The target was the ferredoxin subunit of nitrite reductase and ring-hydroxylating dioxygenase from Thermaceae.

Target sequence: MWTPVARLSEFREGRLVVRRPEHKRPILLLHTGEEVFALEDLCTHDDGPLHEGEVEEGAIVCPRHGARFDLRTGRGTLPAPRPVKVFPVRVEGEVVYLDL

Starting minibinder sequence: GLPEKIRELIRLLDRVAESLPTSAAELDRQQWPIAETLQDAIDEAPPEQKRRLKALRDDLGDYVTAARRLIKKGDREKIREQRSRIRAARRALQ

In silico complex, binder last:
Amino acid sequence: MWTPVARLSEFREGRLVVRRPEHKRPILLLHTGEEVFALEDLCTHDDGPLHEGEVEEGAIVCPRHGARFDLRTGRGTLPAPRPVKVFPVRVEGEVVYLDL
Amino acid sequence: GLPEKIRELIRLLDRVAESLPTSAAELDRQQWPIAETLQDAIDEAPPEQKRRLKALRDDLGDYVTAARRLIKKGDREKIREQRSRIRAARRALQ
Repeated sequence: MWTPVARLSEFREGRLVVRRPEHKRPILLLHTGEEVFALEDLCTHDDGPLHEGEVEEGAIVCPRHGARFDLRTGRGTLPAPRPVKVFPVRVEGEVVYLDL
Repeated sequence: GLPEKIRELIRLLDRVAESLPTSAAELDRQQWPIAETLQDAIDEAPPEQKRRLKALRDDLGDYVTAARRLIKKGDREKIREQRSRIRAARRALQ
């Protein structure tokens, strides 16, 4: 179900954290150049947030132990044991939609 | 069970020590089965062993971070120096 979750004007430094009743964890939205990605705001290694991490080469890097999570697949690197959930995104005009 | 997962981890780490990665793709191909098997082992382990396996996971994370950086630089000699970390991780499983 395509659900509006944010407007592009709400992003700060290319990122925005939203909470949805459909999901227990917050969702991190990342605007990287021309594309917006959406993933759980959760490092699966230590259960801390990802939103303070750096975006590098198509991944977000957890700032505490350096686990990288691929923005398209959610697949993580050691020490993260599990991928994060990623969400399909559509941007129409100024509105960001997630498939929730 | 847990002993089988430990044997698989040893096998995977031995393969890394034999052929250290020279590309990010190779590094990720090597680390993903290690990460998955290690987490399954952690989930099955009793508390003391679980603690040791979690420490090993962090040590291997440090290796992956260092290796990725060295691969980007193309510093093959320093990549090969990482072999000692892999061998130490292997010994920690025994």

Nothing was measured in a lab: every structure and outcome here was a computer prediction.

## Candidate 1: W32H and R80E

On the binder's helix 2, W32 rested against target R75 and hydrogen-bonded to the backbone of target G76. Binder R80, on helix 4, had no lasting target contact. Together, W32H and R80E rendered the binder more potent in the prediction, and this became the parent sequence for further changes.

H32 still touched R75 but lost the hydrogen bond, while E80 found no partner. These contacts did not explain the gain.

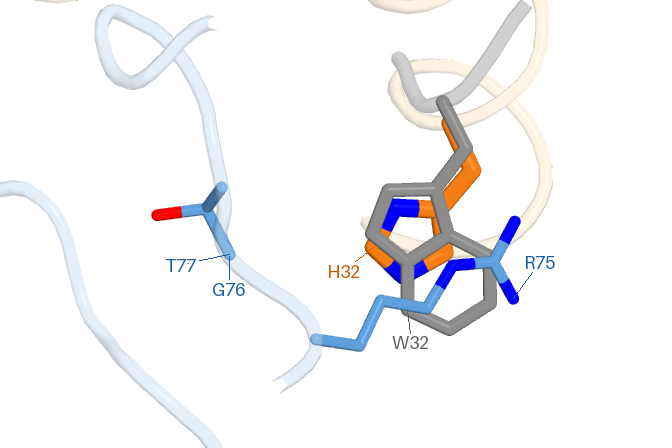
W32H beside target R75, G76 and T77, with the old side chain gray, the new one orange and target residues blue. Only one of the repeated predictions is pictured each time, with dashes for its possible hydrogen bonds; only those that persist from model to model count as bonds in the text.

## Candidate 2: R57V

Binder R57, on helix 3, lay against target P79. When R57V was modelled, the binder performed about like the parent sequence, so the change was dropped. Valine touched target P79 and P81, suggesting that nonpolar contact with the proline rings mattered more than charge.

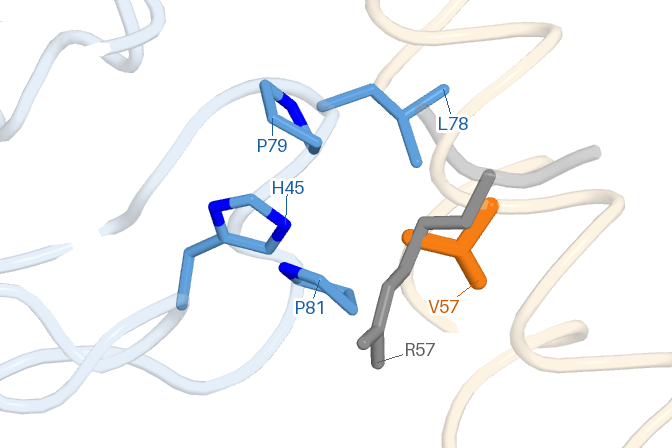
R57V near target H45, L78, P79 and P81.

## Candidate 3: A35G

Binder A35, on helix 2, pressed against target L78. The A35G variant's predicted binding far outperformed that of the parent sequence, and the change was kept.

Glycine only grazed target L78 and P81, but binder H32 now reached target T77, and binder L60 reached L78. Removing a methyl group probably let the target loop settle closer to both helices.

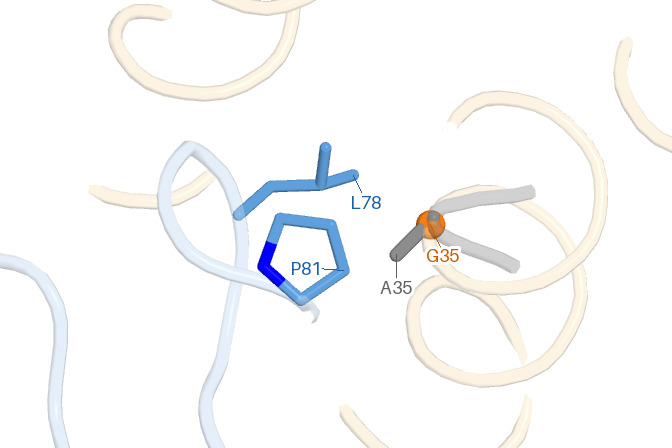
A35G beside target L78 and P81.

## Candidate 4: G61M and T65L

On helix 3, binder G61 skimmed target L78 and P79, and binder T65 skimmed target H65 and G66. Predicted binding strength with G61M and T65L was far lower than for the parent sequence.

M61 leaned on L78 and P79, L65 made no stable contact, and binder D58 lost its hydrogen bond to target H45. Added bulk may have displaced the helix.

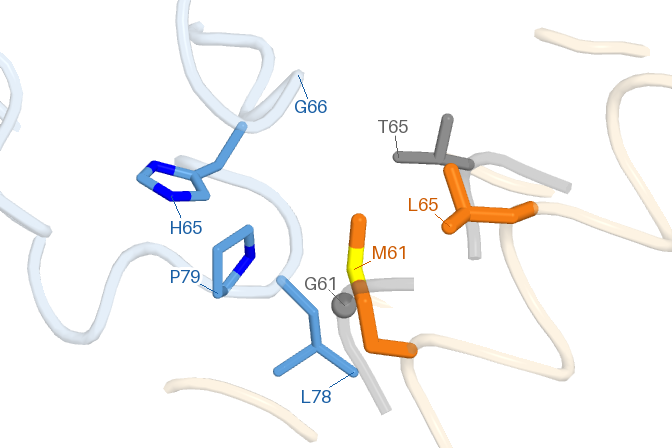
G61M and T65L with target H65, G66, L78 and P79.

## Candidate 5: K72R

Binder K72, on helix 3, had no consistent target partner. For K72R, the model returned essentially unaltered binding, and the parent sequence stayed. Arginine formed a salt bridge with target E56 but also approached target R68, whose positive charge may have cancelled the benefit.

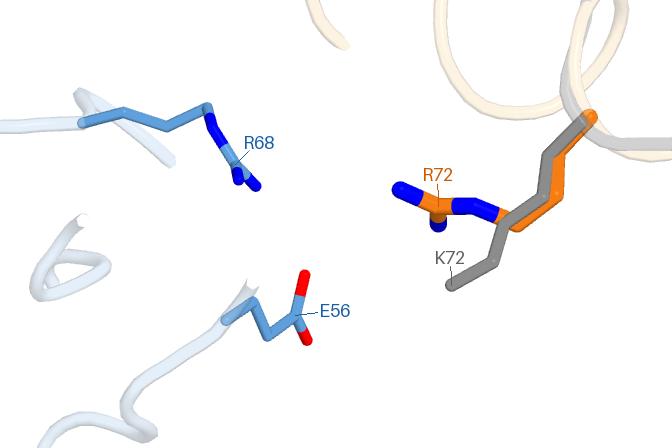
K72R near target E56 and R68.

## Candidate 6: Q39R and D43Q

On helix 2, binder Q39 lay against target P81 and R82, and binder D43 formed a salt bridge with R82. According to the prediction, the variant with Q39R and D43Q bound far worse than the parent sequence.

R39 hydrogen-bonded to P81's backbone, but neither new residue engaged R82. Adding a positive charge while removing a negative one probably suited that arginine poorly.

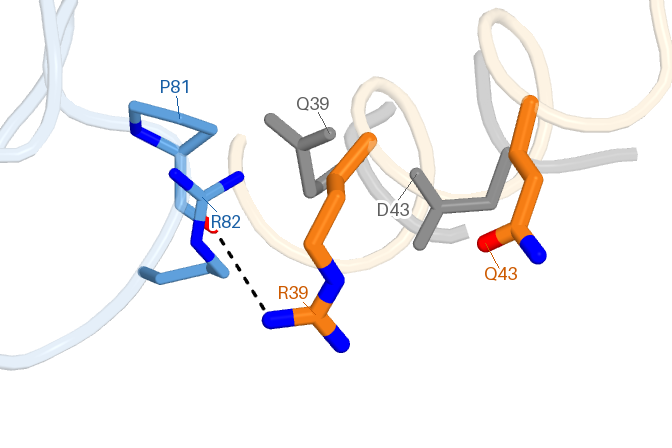
Q39R and D43Q beside target P81 and R82.

## Candidate 7: Q31E and R57F

Binder Q31, on helix 2, touched target T77 and hydrogen-bonded to the backbone of target L78. Binder R57 now lay across target P79 and P81. Q31E and R57F made the binder far less potent in the model. No reliable bound arrangement emerged, so contacts could not explain the loss.

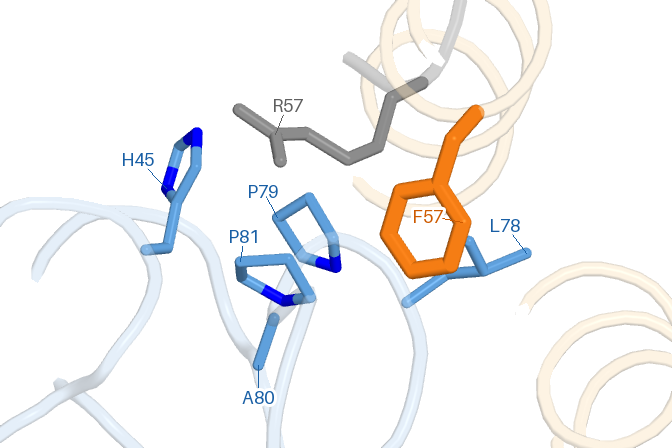
R57F with target H45 and L78 through P81.

## Candidate 8: H32A and D58S

Binder H32 touched target R75 and T77, while D58, on binder helix 3, hydrogen-bonded to target H45. Assessed computationally with H32A and D58S, the binder fell far short of the parent sequence.

A32 lost steady contact, and S58 merely brushed target P79. Both were probably too short to reach the old partners.

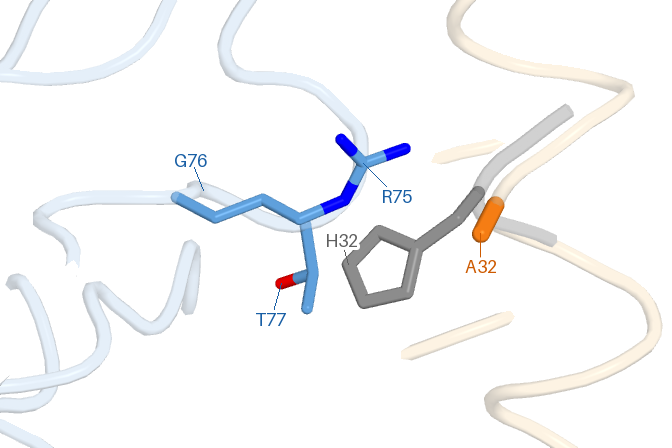
H32A beside target R75, G76 and T77.

## Candidate 9: Q39H

Binder Q39 spanned target P81 and R82. The Q39H variant's predicted binding trailed the parent sequence's by a wide margin. Histidine kept only P81, and binder L60 lost target L78. Glutamine's flexible reach toward R82 seemed important even with binder D43 unchanged.

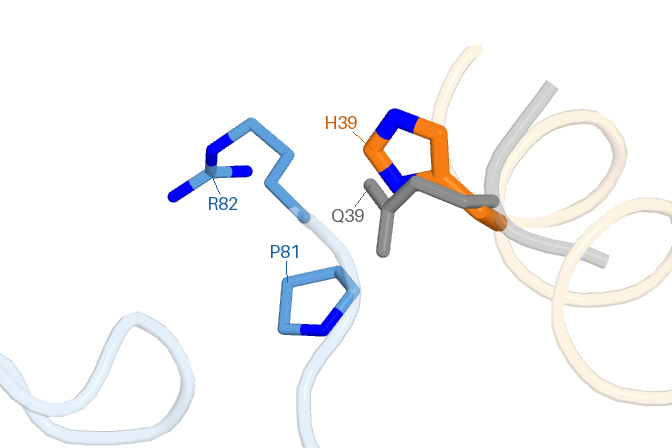
Q39H beside target P81 and R82.

## Candidate 10: R57S

Binder R57 covered target P79 and P81. Computed binding strength for R57S came out lower than for the parent sequence. Serine only grazed target L78 and P79, and binder H32 and L60 also lost contacts. Unlike valine or arginine, it probably offered the prolines too little nonpolar surface.

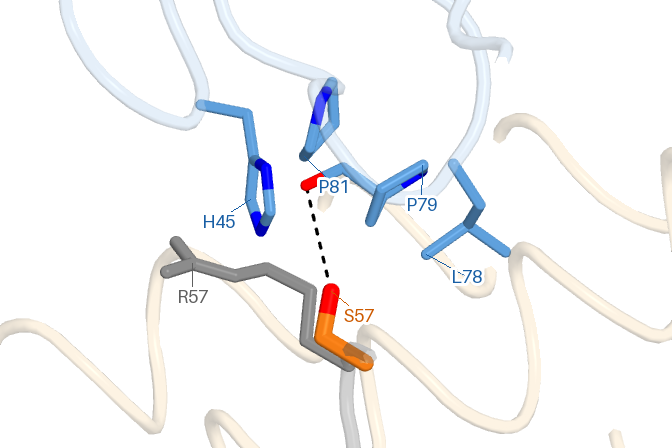
R57S near target H45, L78, P79 and P81.

## Candidate 11: L38R and R68Y

Binder L38, on helix 2, brushed target L78. Binder R68, on helix 3, lay against the target's own R68 despite their like charges. For L38R with R68Y, the model reported severely impaired binding.

It could not place the binder with confidence. A charge near nonpolar L78 may have been costly, though either change could have been responsible.

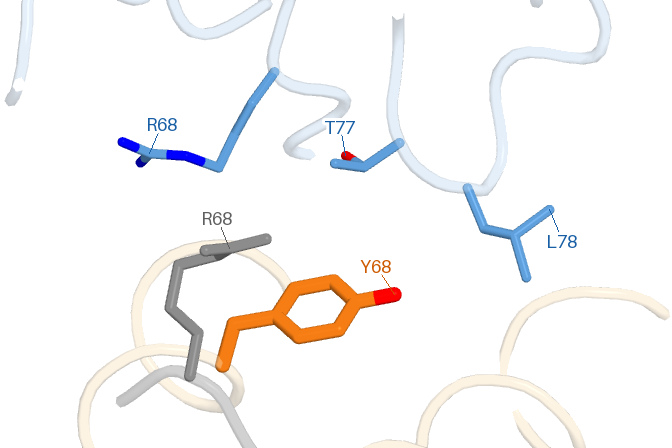
Binder R68Y near target R68, T77 and L78.

## Candidate 12: G35P

Binder G35 lightly touched target L78 and P81. The prediction had G35P binding far worse than the parent sequence.

Proline pressed on both residues, while binder E36 lost its salt bridge to target R75. The ring probably crowded the target loop, and may also have strained helix 2.

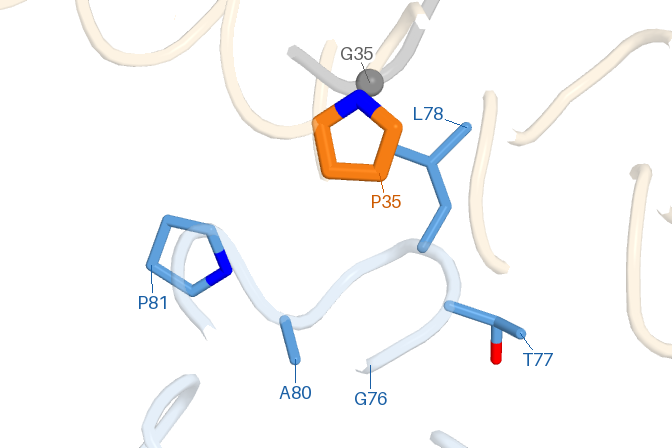
G35P with target G76, T77, L78, A80 and P81.

## Candidate 13: D58S and V64L

On helix 3, binder D58 hydrogen-bonded to target H45, and binder V64 touched target L78. D58S and V64L left predicted potency about the same, and neither was kept.

L64 retained L78, S58 lost H45, and binder D28 gained a salt bridge with target R68. Either the H45 bond was dispensable or other contacts made up for it.

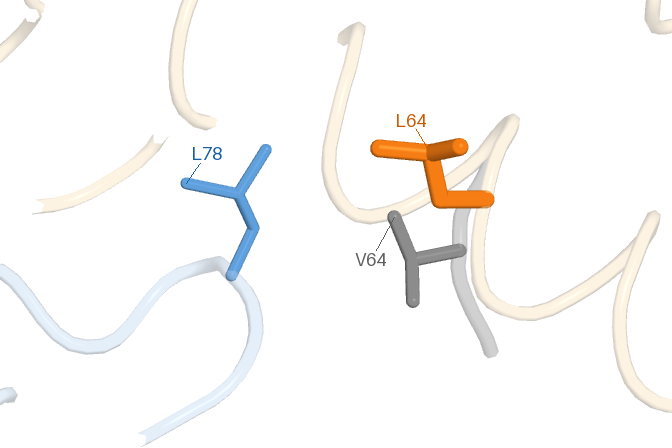
V64L beside target L78.

## Candidate 14: H32W and G35H

Binder H32 rested on target R75 and T77, while binder G35 skimmed target L78 and P81. Modelled with H32W and G35H, the binder greatly underperformed the parent sequence.

W32 covered target R75 through T77, and H35 hydrogen-bonded to the target backbone at G76 and A80. Yet binder Q39 and D43 both lost target R82, suggesting that the larger rings levered that end of the interface apart.

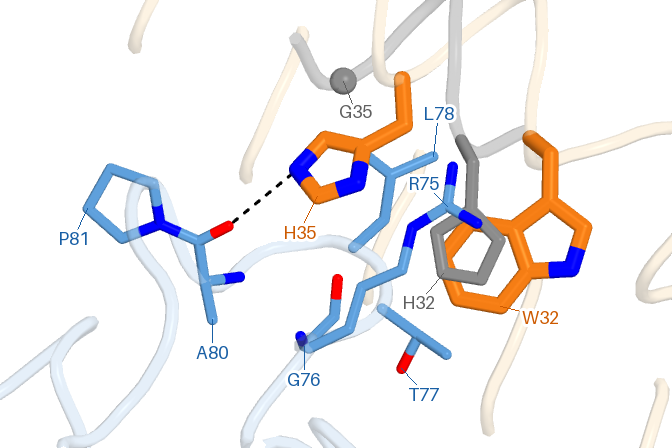
H32W and G35H with target R75 through L78, A80 and P81.

## Candidate 15: L38A and L60K

Two binder leucines met target L78: L38 lightly and L60, on helix 3, more fully. With L38A and L60K, predicted binding lagged far behind the parent sequence's.

The complex was too uncertain to read contacts from. Replacing both leucines may have spoiled the nonpolar seat for L78 or the binder's own core.

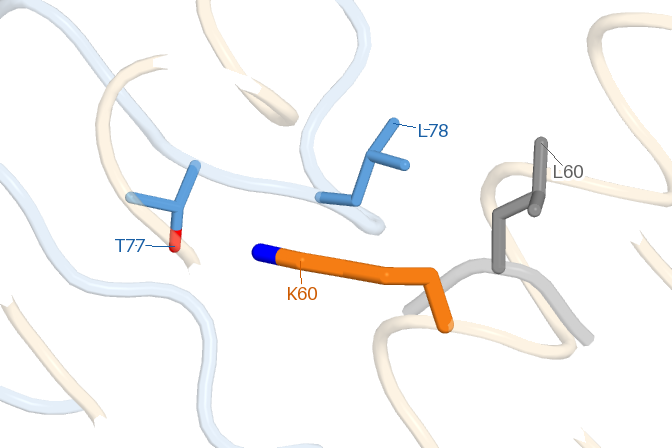
L60K near target T77 and L78.

## Candidate 16: T65N and K72R

Binder T65 grazed target H65 and G66, and binder K72 lacked a steady partner. Predicted binding strength with T65N and K72R was higher than for the parent sequence, and both were carried forward.

N65 hydrogen-bonded to the target backbone at H65 and rested on G66, while R72 again paired with target E56. Since K72R alone had made little difference, the asparagine probably supplied the gain, perhaps with the arginine's help.

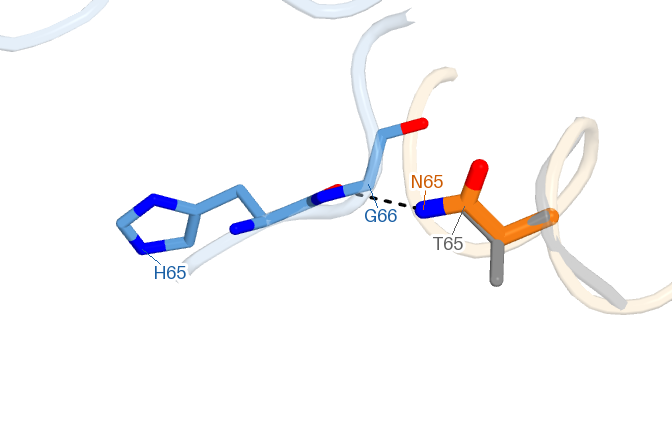
T65N beside target H65 and G66.

## Candidate 17: G35M and E36Y

Binder G35 brushed target L78 and P81, and its neighbor E36 formed a salt bridge with target R75. The model's result for G35M with E36Y was sharply impaired binding.

M35 pressed against target G76 through L78, Y36 hydrogen-bonded to R75, and binder R57 lost target P81. Crowding and the missing charge pair could both have contributed.

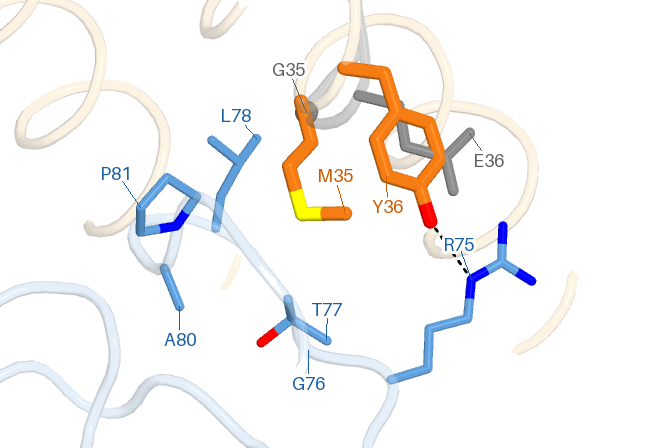
G35M and E36Y with target R75 through L78, A80 and P81.

## Candidate 18: Q31L and N65D

Binder Q31 and N65 hydrogen-bonded to the target backbone at L78 and H65, respectively. According to the prediction, the variant with Q31L and N65D bound far worse than the parent sequence.

L31 touched L78, but both hydrogen bonds vanished. Unlike the original amides, neither new side chain could ordinarily donate such a bond, a plausible reason for the loss.

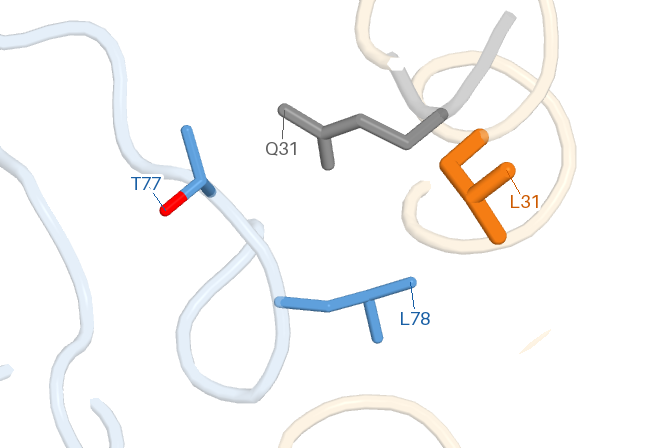
Q31L beside target T77 and L78.

## Candidate 19: L38Y and D43Q

Binder L38 skimmed target L78, and binder D43 paired with target R82. L38Y and D43Q rendered the binder far less potent in the prediction.

Neither replacement held a target contact, and binder Q39 also let go of R82. Losing that arginine probably hurt, as in candidate 6, though D43Q was never tested alone.

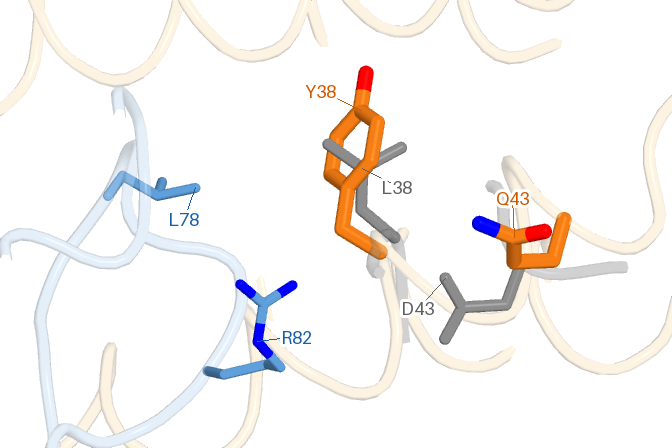
L38Y and D43Q with target L78 and R82.

## What the predictions favored

Candidate 16 was the best overall, carrying W32H, A35G, T65N, K72R and R80E. Its predicted binding was far better than the starting design's, and its interface was modelled with confidence.

Final sequence: GLPEKIRELIRLLDRVAESLPTSAAELDRQQHPIGETLQDAIDEAPPEQKRRLKALRDDLGDYVNAARRLIRKGDREKIEEQRSRIRAARRALQ

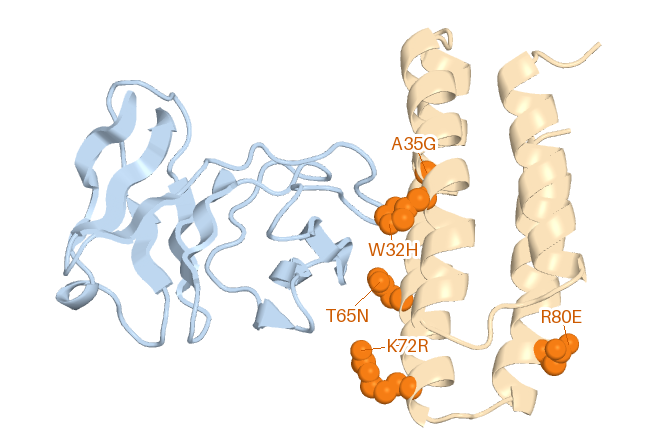
The final complex, with the target pale blue, the binder pale orange and side chains that differ from the start as orange spheres.

The predictions favored a binder that left room for the target loop from R75 to R82. That meant glycine at binder position 35, with nonpolar surface nearby: L38, L60 and V64 around target L78, and arginine or valine at binder position 57 against the target's prolines.

Around that center, the favored binder had amides at Q31 and N65 to bond with the target backbone, and at Q39 to reach target R82. Its H32 rested on target R75 and T77, while its acids E36 and D43 paired with target R75 and R82. Binder D58 and R72 also made polar contacts, with less evidence that they were needed.

The predictions argued against bulk or proline at binder position 35, histidine at 39 and serine at 57. Paired changes also cautioned against removing the acids facing target arginines or replacing the leucines near target L78. Extra local contacts were no guarantee of improvement, as they often came with losses elsewhere in the interface.